A nanobody against a helical face of a Bacteroidota nucleotidyltransferase domain

The surface covered by this nanobody lay mostly along a helix near the N-terminus of the target, a nucleotidyltransferase domain-containing protein from Bacteroidota. It extended onto the loop following that helix and onto a second loop from further along the chain, mixing exposed hydrophobic side chains with acids and small hydroxyl-bearing residues. Every structure and every verdict on binding here came from prediction, not measurement.

The target sequence was: MLHDYVDICRELVLSTIDSNRYAVFLFGSRARGNHFPHSDIDIGLWGNEEMDARTMLDLEEALENSMIPYKVDLVDFKRTDESFRKVALENIVIWNSPPAFHWPLTTTTVH

The starting nanobody, a VHH of 121 residues, was: QVQLQESGGGLVQAGGSLRLSCAASRSDLIIRVLNWYRQPPGMQRELVATITESDLTLYADSVKGRFTISRDRARNTVYLQMNSLKPEDTGVYYCNARILDLLTGEKRAYWGQGTQVTVSS

Numbering ran sequentially along each chain, without an antibody scheme. At the start, the binder's CDR2 gathered around target Glu11, with hydrogen bonds from Thr52, Glu53 and Ser54, while Leu56 and Leu58 covered target Ile8 and its neighbours. In CDR1, Arg32 and Val33 rested on target Ser15 and Leu12. From CDR3, Arg98 and Lys107 reached the end of the helix, and framework Leu47 lay against target Ser66 and Met67. Each round made one or more swaps in the best design so far, the reference, and was judged against it.

With Arg32Leu + Lys107Thr, the first round, the modelled complex seemed more loosely bound. Binder Arg32 had leaned on target Ser15. Lys107 had touched the same serine while hydrogen bonding to target Ser19 and the backbone of Leu14 and Ile17. Threonine was probably too short to keep those bonds, but the variant could not be placed reliably, and this round did not separate the two swaps.

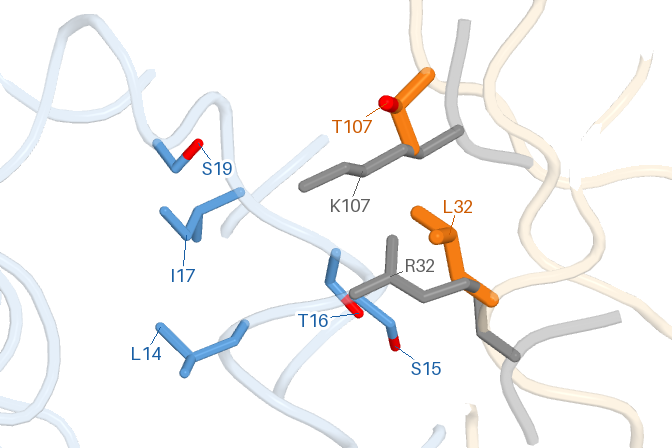
Arg32Leu + Lys107Thr near target Leu14, Ser15, Ile17 and Ser19, with old side chains in gray, new ones in orange and target residues in blue. These views use one predicted model apiece and draw its polar contacts as dashes; a bond that most other predictions lack is treated as absent in the text.

The predicted outcome for Arg32Tyr, set against the reference, was a loss. A rigid ring replaced the flexible CDR1 side chain that had lain against target Ser15, and no dependable pose emerged. The ring may have been harder to fit against the helix than an aliphatic chain.

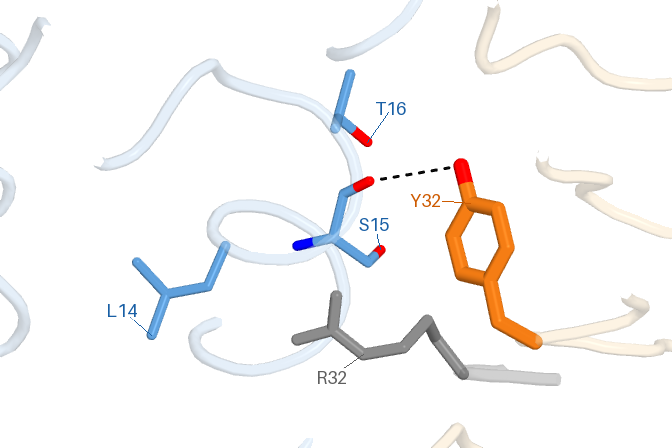
Arg32Tyr beside target Leu14, Ser15 and Thr16.

By the model's reckoning, the Ser54Ile variant was a weaker binder than the reference. In CDR2, Ser54 had hydrogen bonded to target Glu11 through both its backbone and its hydroxyl. The new arrangement was uncertain, but isoleucine would have removed the hydroxyl and set a greasy group beside a carboxylate, which seemed a likely cost.

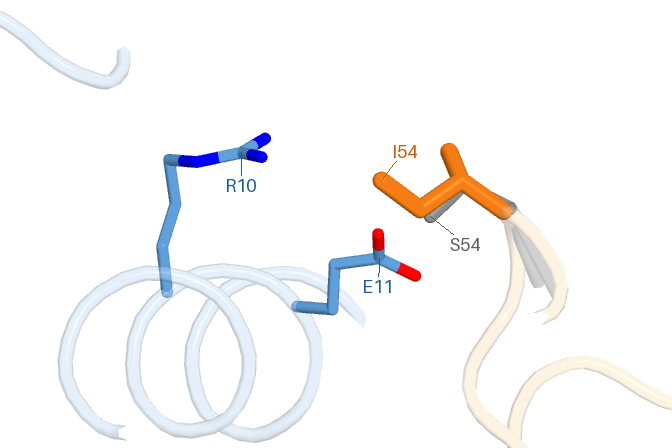
Ser54Ile laid onto the earlier design's pose, with target Arg10 and Glu11.

With Ser54Asp at the same position, the complex was predicted to be less tightly held. Aspartate was polar, but once ionized it could not donate the hydrogen bond that serine had offered target Glu11, and its charge might have repelled that acid. This remained an inference, since the model did not settle on a binding mode.

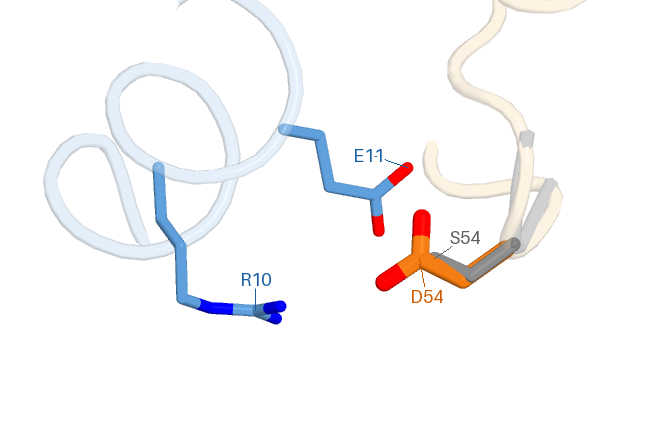
Ser54Asp superposed on the earlier pose, next to target Arg10 and Glu11.

For Ser54Val, the computed result relative to the reference was a loss. Valine was smaller than isoleucine and uncharged, yet it too gave no trustworthy pose. All three replacements lacked serine's hydroxyl and were larger than it, which suggested that target Glu11 was best served here by a small hydrogen bond donor.

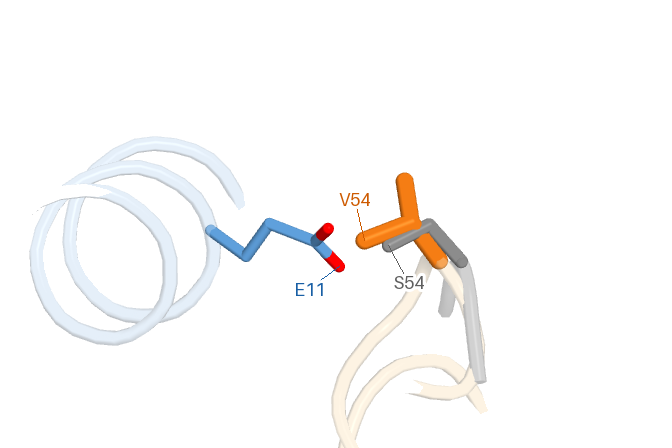
Ser54Val overlaid on the earlier pose, with target Glu11.

The model rated Thr52Ser a weaker binder than the reference. Thr52 in CDR2 had hydrogen bonded to target Glu11 while nestling against both that residue and Ile8. Serine kept the hydroxyl but gave up the methyl group, and its contacts could not be read with confidence. The methyl perhaps helped both to fill space and to aim the hydroxyl at the acid.

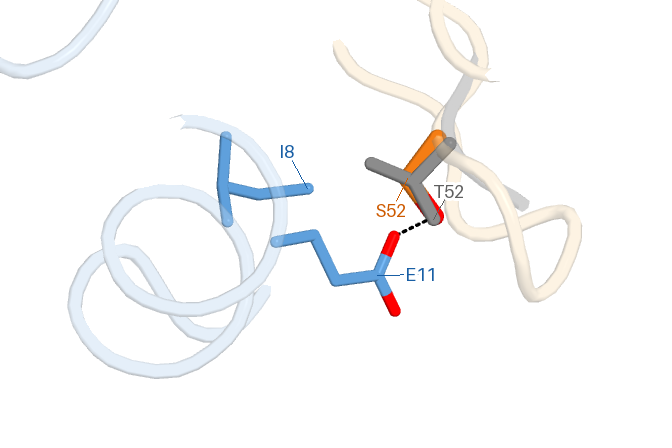
Thr52Ser with target Ile8 and Glu11.

With Leu56Trp, the predicted complex looked more loosely bound. Binder Leu56, also in CDR2, had lain across target Asp7 and Ile8 on the side of the helix. Tryptophan offered more hydrophobic surface, but the nanobody's placement became doubtful. A broad, flat indole may have matched this spot less well than the compact leucine.

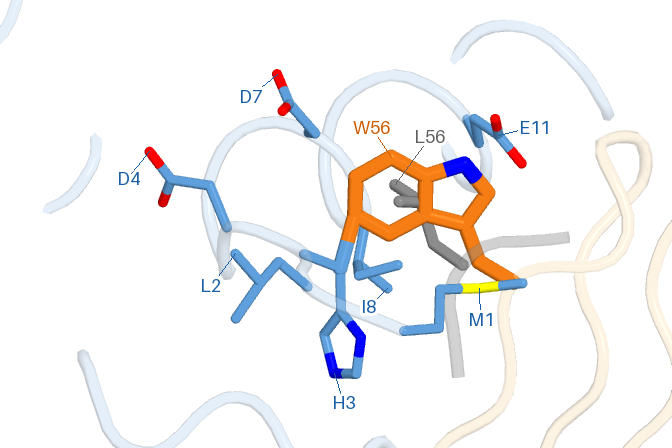
Leu56Trp among target residues including His3, Asp4, Asp7, Ile8 and Glu11.

Compared with the reference, Leu58Trp came out as a loss in predicted binding. Leu58, at the end of CDR2, had touched target His3, Tyr5, Ile8 and Met67, where the N-terminal stretch came close to the second loop. No reliable structure showed where the tryptophan went, but crowding was plausible in a place already so surrounded.

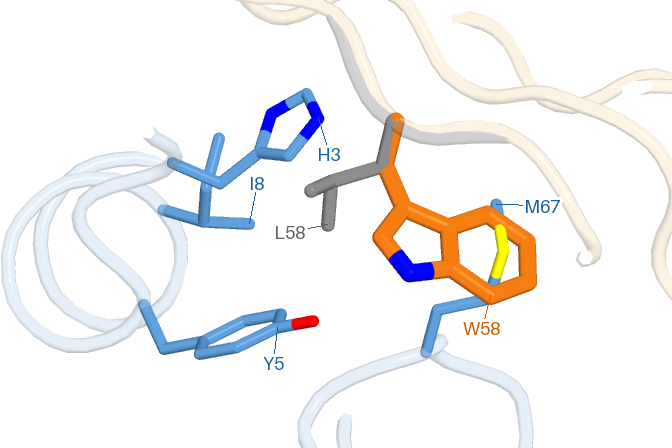
Leu58Trp laid onto the earlier pose, with target His3, Tyr5, Ile8 and Met67.

As the model saw it, Val33Thr + Leu58Phe bound more weakly than the reference, which was still the starting design. The CDR1 swap put a hydroxyl where valine had made a hydrophobic contact with target Leu12, and the CDR2 swap again brought a ring toward target Ile8 and Met67. Either could have been responsible, and the pose was too uncertain to help decide.

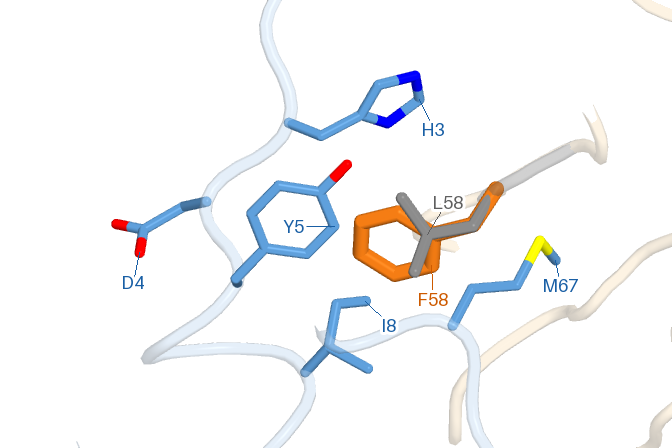
Leu58Phe superposed on the earlier pose, with target His3, Tyr5, Ile8 and Met67.

With Leu58Ala, the modelled complex seemed more tightly bound, and this variant became the reference. The binder's alanine kept the contact with target Met67 and gave up those that leucine had made with His3, Tyr5 and Ile8. Lost contacts alone did not explain a gain. Together with the aromatic swaps, however, the result suggested that even leucine had been a tight fit, and that a smaller side chain let CDR2 sit more comfortably.

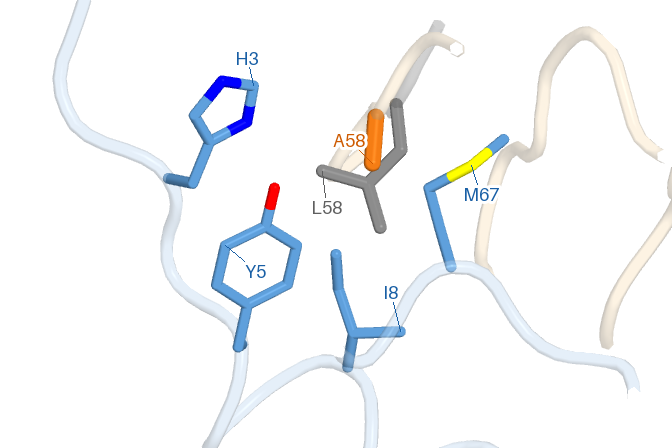
Leu58Ala with target His3, Tyr5, Ile8 and Met67.

The predicted outcome for Ala58Asp + Lys107Glu, against this new reference, was a large loss. Aspartate brought a charge to the position that had touched the hydrophobic target Met67. In CDR3, glutamate replaced an amine able to donate hydrogen bonds to the backbone of target Leu14 and Ile17. Exposed carbonyls at a helix's C-terminal end generally favor a positive neighbour, so both swaps were suspect, though no convincing pose was available to inspect.

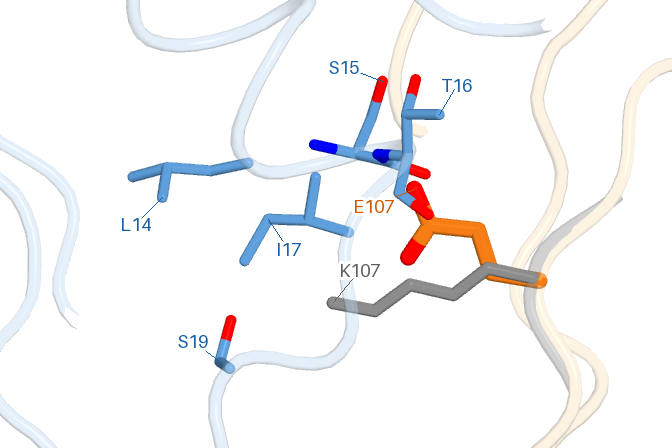
Lys107Glu overlaid on the earlier pose, with target Leu14, Ser15, Ile17 and Ser19.

By the model's estimate, Ser54Asn + Leu56Lys was a far weaker binder than the reference. Asparagine could in principle still donate to target Glu11, though at a longer reach than serine, and lysine might have paired with target Asp7. Neither interaction could be confirmed, because the complex was poorly defined. Disturbed geometry at Glu11, the loss of leucine's cover over target Ile8, or both could have accounted for the drop.

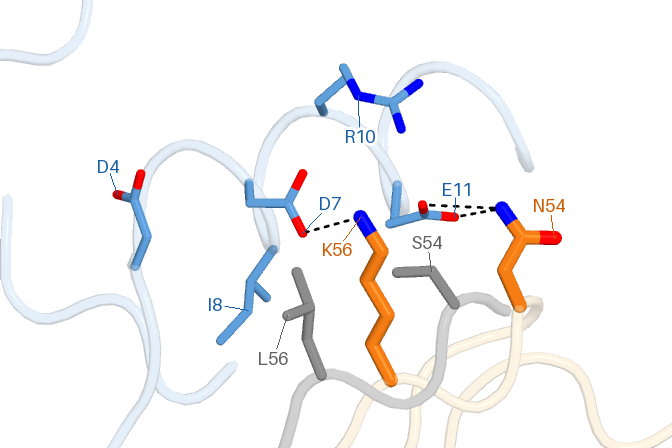
Ser54Asn + Leu56Lys near target Asp4, Asp7, Ile8, Arg10 and Glu11.

With Thr57Ala, the computed complex seemed about as tightly bound as before. This CDR2 threonine had only grazed target His3 and Ile8, and alanine made no consistent contact at all. The side chain apparently contributed little, despite lying between two interface residues. The swap was not carried forward.

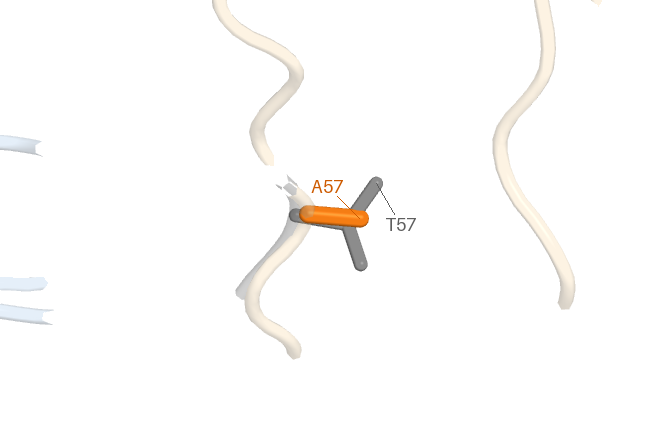
Thr57Ala, with no target residue close enough to be drawn.

For Arg32Leu alone, the predicted result against the reference was a gain, and it was kept alongside Ala58. Leucine rested on target Ser15 as arginine had. Elsewhere, binder Tyr37 lost a hydrogen bond to the backbone of target Asn65, and binder Thr52 lost touch with target Ile8, so the contacts offered no clear explanation. Leucine may have covered the serine with less flexibility to restrain and no charge to desolvate. The result also cast suspicion on Lys107Thr in the first round, although position 58 had changed since then.

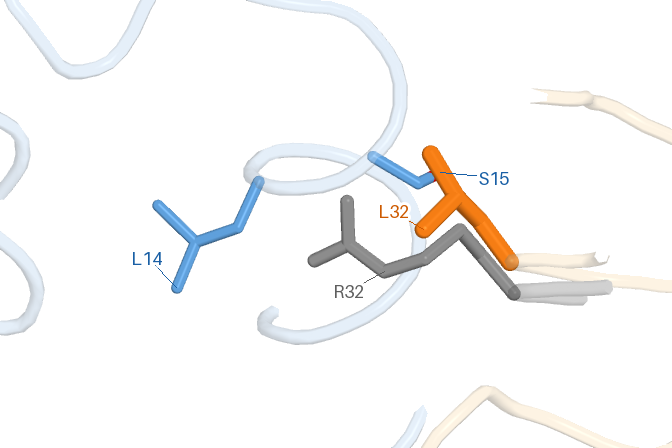
Arg32Leu beside target Leu14 and Ser15.

The model judged Leu29Ile + Arg98His a stronger binder than the reference, and both swaps were carried forward. Position 29 in CDR1 had no persistent contact with the target before or after. In CDR3, Arg98 had lain against target Ser15 and Thr16 and hydrogen bonded to Thr16, whereas histidine directed both its packing and its hydrogen bond to Ser15. Binder Thr52 also regained its contact with target Ile8. A compact imidazole plausibly suited the nearby serine hydroxyl, but Ile29 could have acted through the shape of its loop, so the credit belonged to the pair.

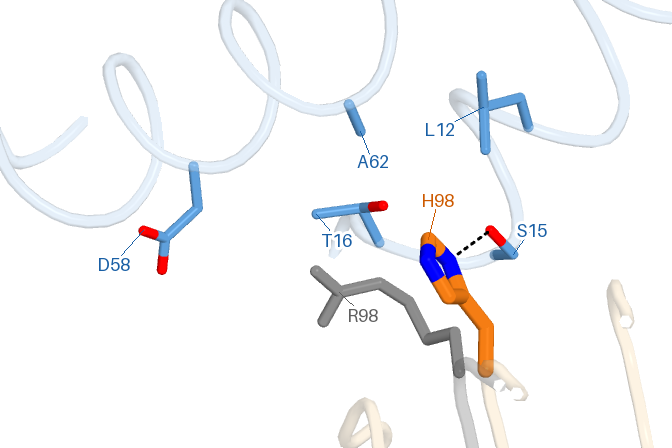
Arg98His with target Leu12, Ser15, Thr16, Asp58 and Ala62.

With Lys107Leu, the complex was predicted to be far more loosely bound. Leucine could have mimicked the hydrocarbon stem that lysine laid against target Ser15, but its side chain had no donor for target Ser19 or the backbone of Leu14 and Ile17. The model no longer placed the nanobody with any certainty. Since this swap came alone, it tied the loss to binder position 107, most likely to the missing amine.

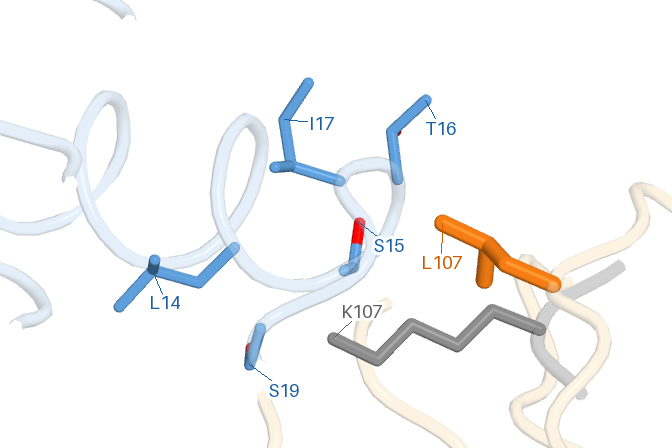
Lys107Leu laid onto the earlier pose, with target Leu14, Ser15, Ile17 and Ser19.

The computed outcome for Glu106Val + Lys107Leu, compared with the same reference, was a large loss. Glu106 in CDR3 had made no lasting contact with the target, and replacing it did not restore a well-defined complex. Removing the lysine's hydrogen bonds at the end of the target helix seemed sufficient explanation, leaving the valine's own effect unknown.

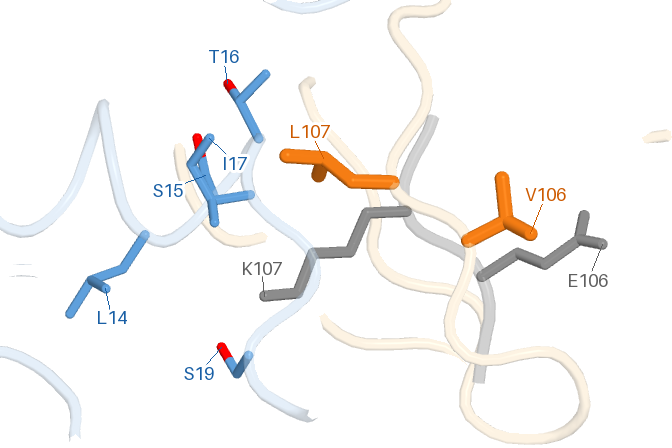
Glu106Val + Lys107Leu superposed on the earlier pose, with target Leu14, Ser15, Ile17 and Ser19.

By the model's reckoning, Thr52Ser + Tyr59Arg bound far more weakly than the reference. Serine again removed the methyl from the binder residue lying against target Ile8 and Glu11, while arginine added a charge in CDR2 where tyrosine had just brushed target Met67. The resulting pose was unreliable. Thr52Ser had already been unfavorable alone, but in a different background, so the larger drop could not simply be assigned to the arginine.

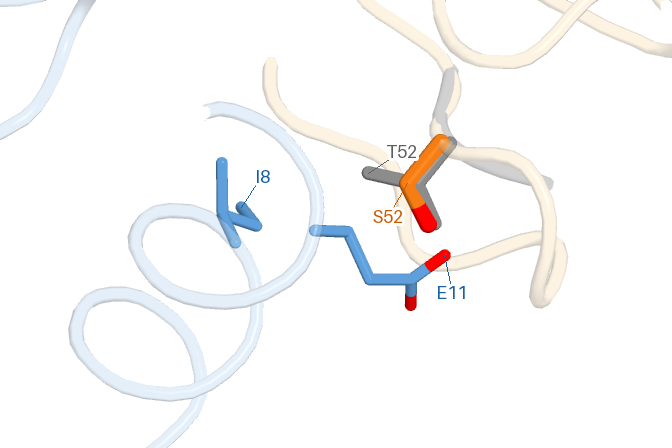
Thr52Ser overlaid on the earlier pose, with target Ile8 and Glu11.

The best design overall carried Leu29Ile + Arg32Leu + Leu58Ala + Arg98His. It was predicted to bind far better than the start, and its interface was modelled with confidence.

Its sequence was: QVQLQESGGGLVQAGGSLRLSCAASRSDIIILVLNWYRQPPGMQRELVATITESDLTAYADSVKGRFTISRDRARNTVYLQMNSLKPEDTGVYYCNAHILDLLTGEKRAYWGQGTQVTVSS

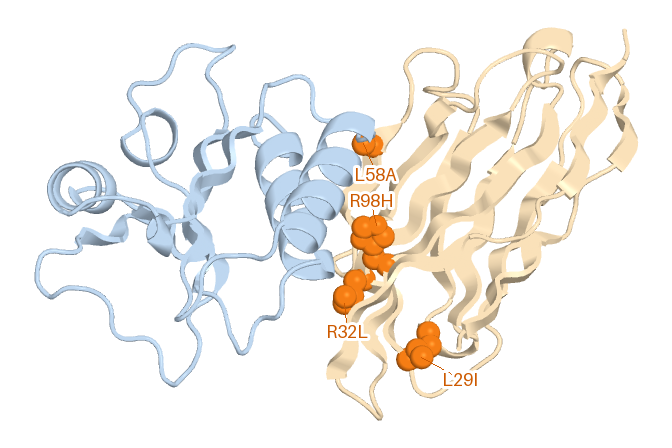
The whole final complex, with the target in pale blue, the binder in pale orange and the side chains that differ from the start as orange spheres.

Taken together, the predictions favored a binder that held the target helix at two polar sites. At the helix end they favored lysine at binder position 107, a long, positive donor reaching target Leu14, Ile17 and Ser19. Around target Glu11 they favored the small hydroxyl residues Thr52 and Ser54, supported by backbone hydrogen bonds from positions 53 and 54. Binder Glu53 ended up with its negative charge close to that same acid, a possible liability that was never tested.

Around those sites, the preferred binder side chains were modest and aliphatic: Leu32 on target Ser15, Val33 on Leu12, Leu56 on Asp7 and Ile8, and Ala58 on Met67, with the unvaried Leu47 covering Ser66 and Met67. His98, hydrogen bonded to target Ser15, was favored in company with Ile29, while position 57 tolerated alanine. The predictions argued against aromatic bulk at positions 32, 56 and 58, against hydrophobic or acidic residues at 54, against trimming Thr52 to serine, and most clearly against giving up Lys107.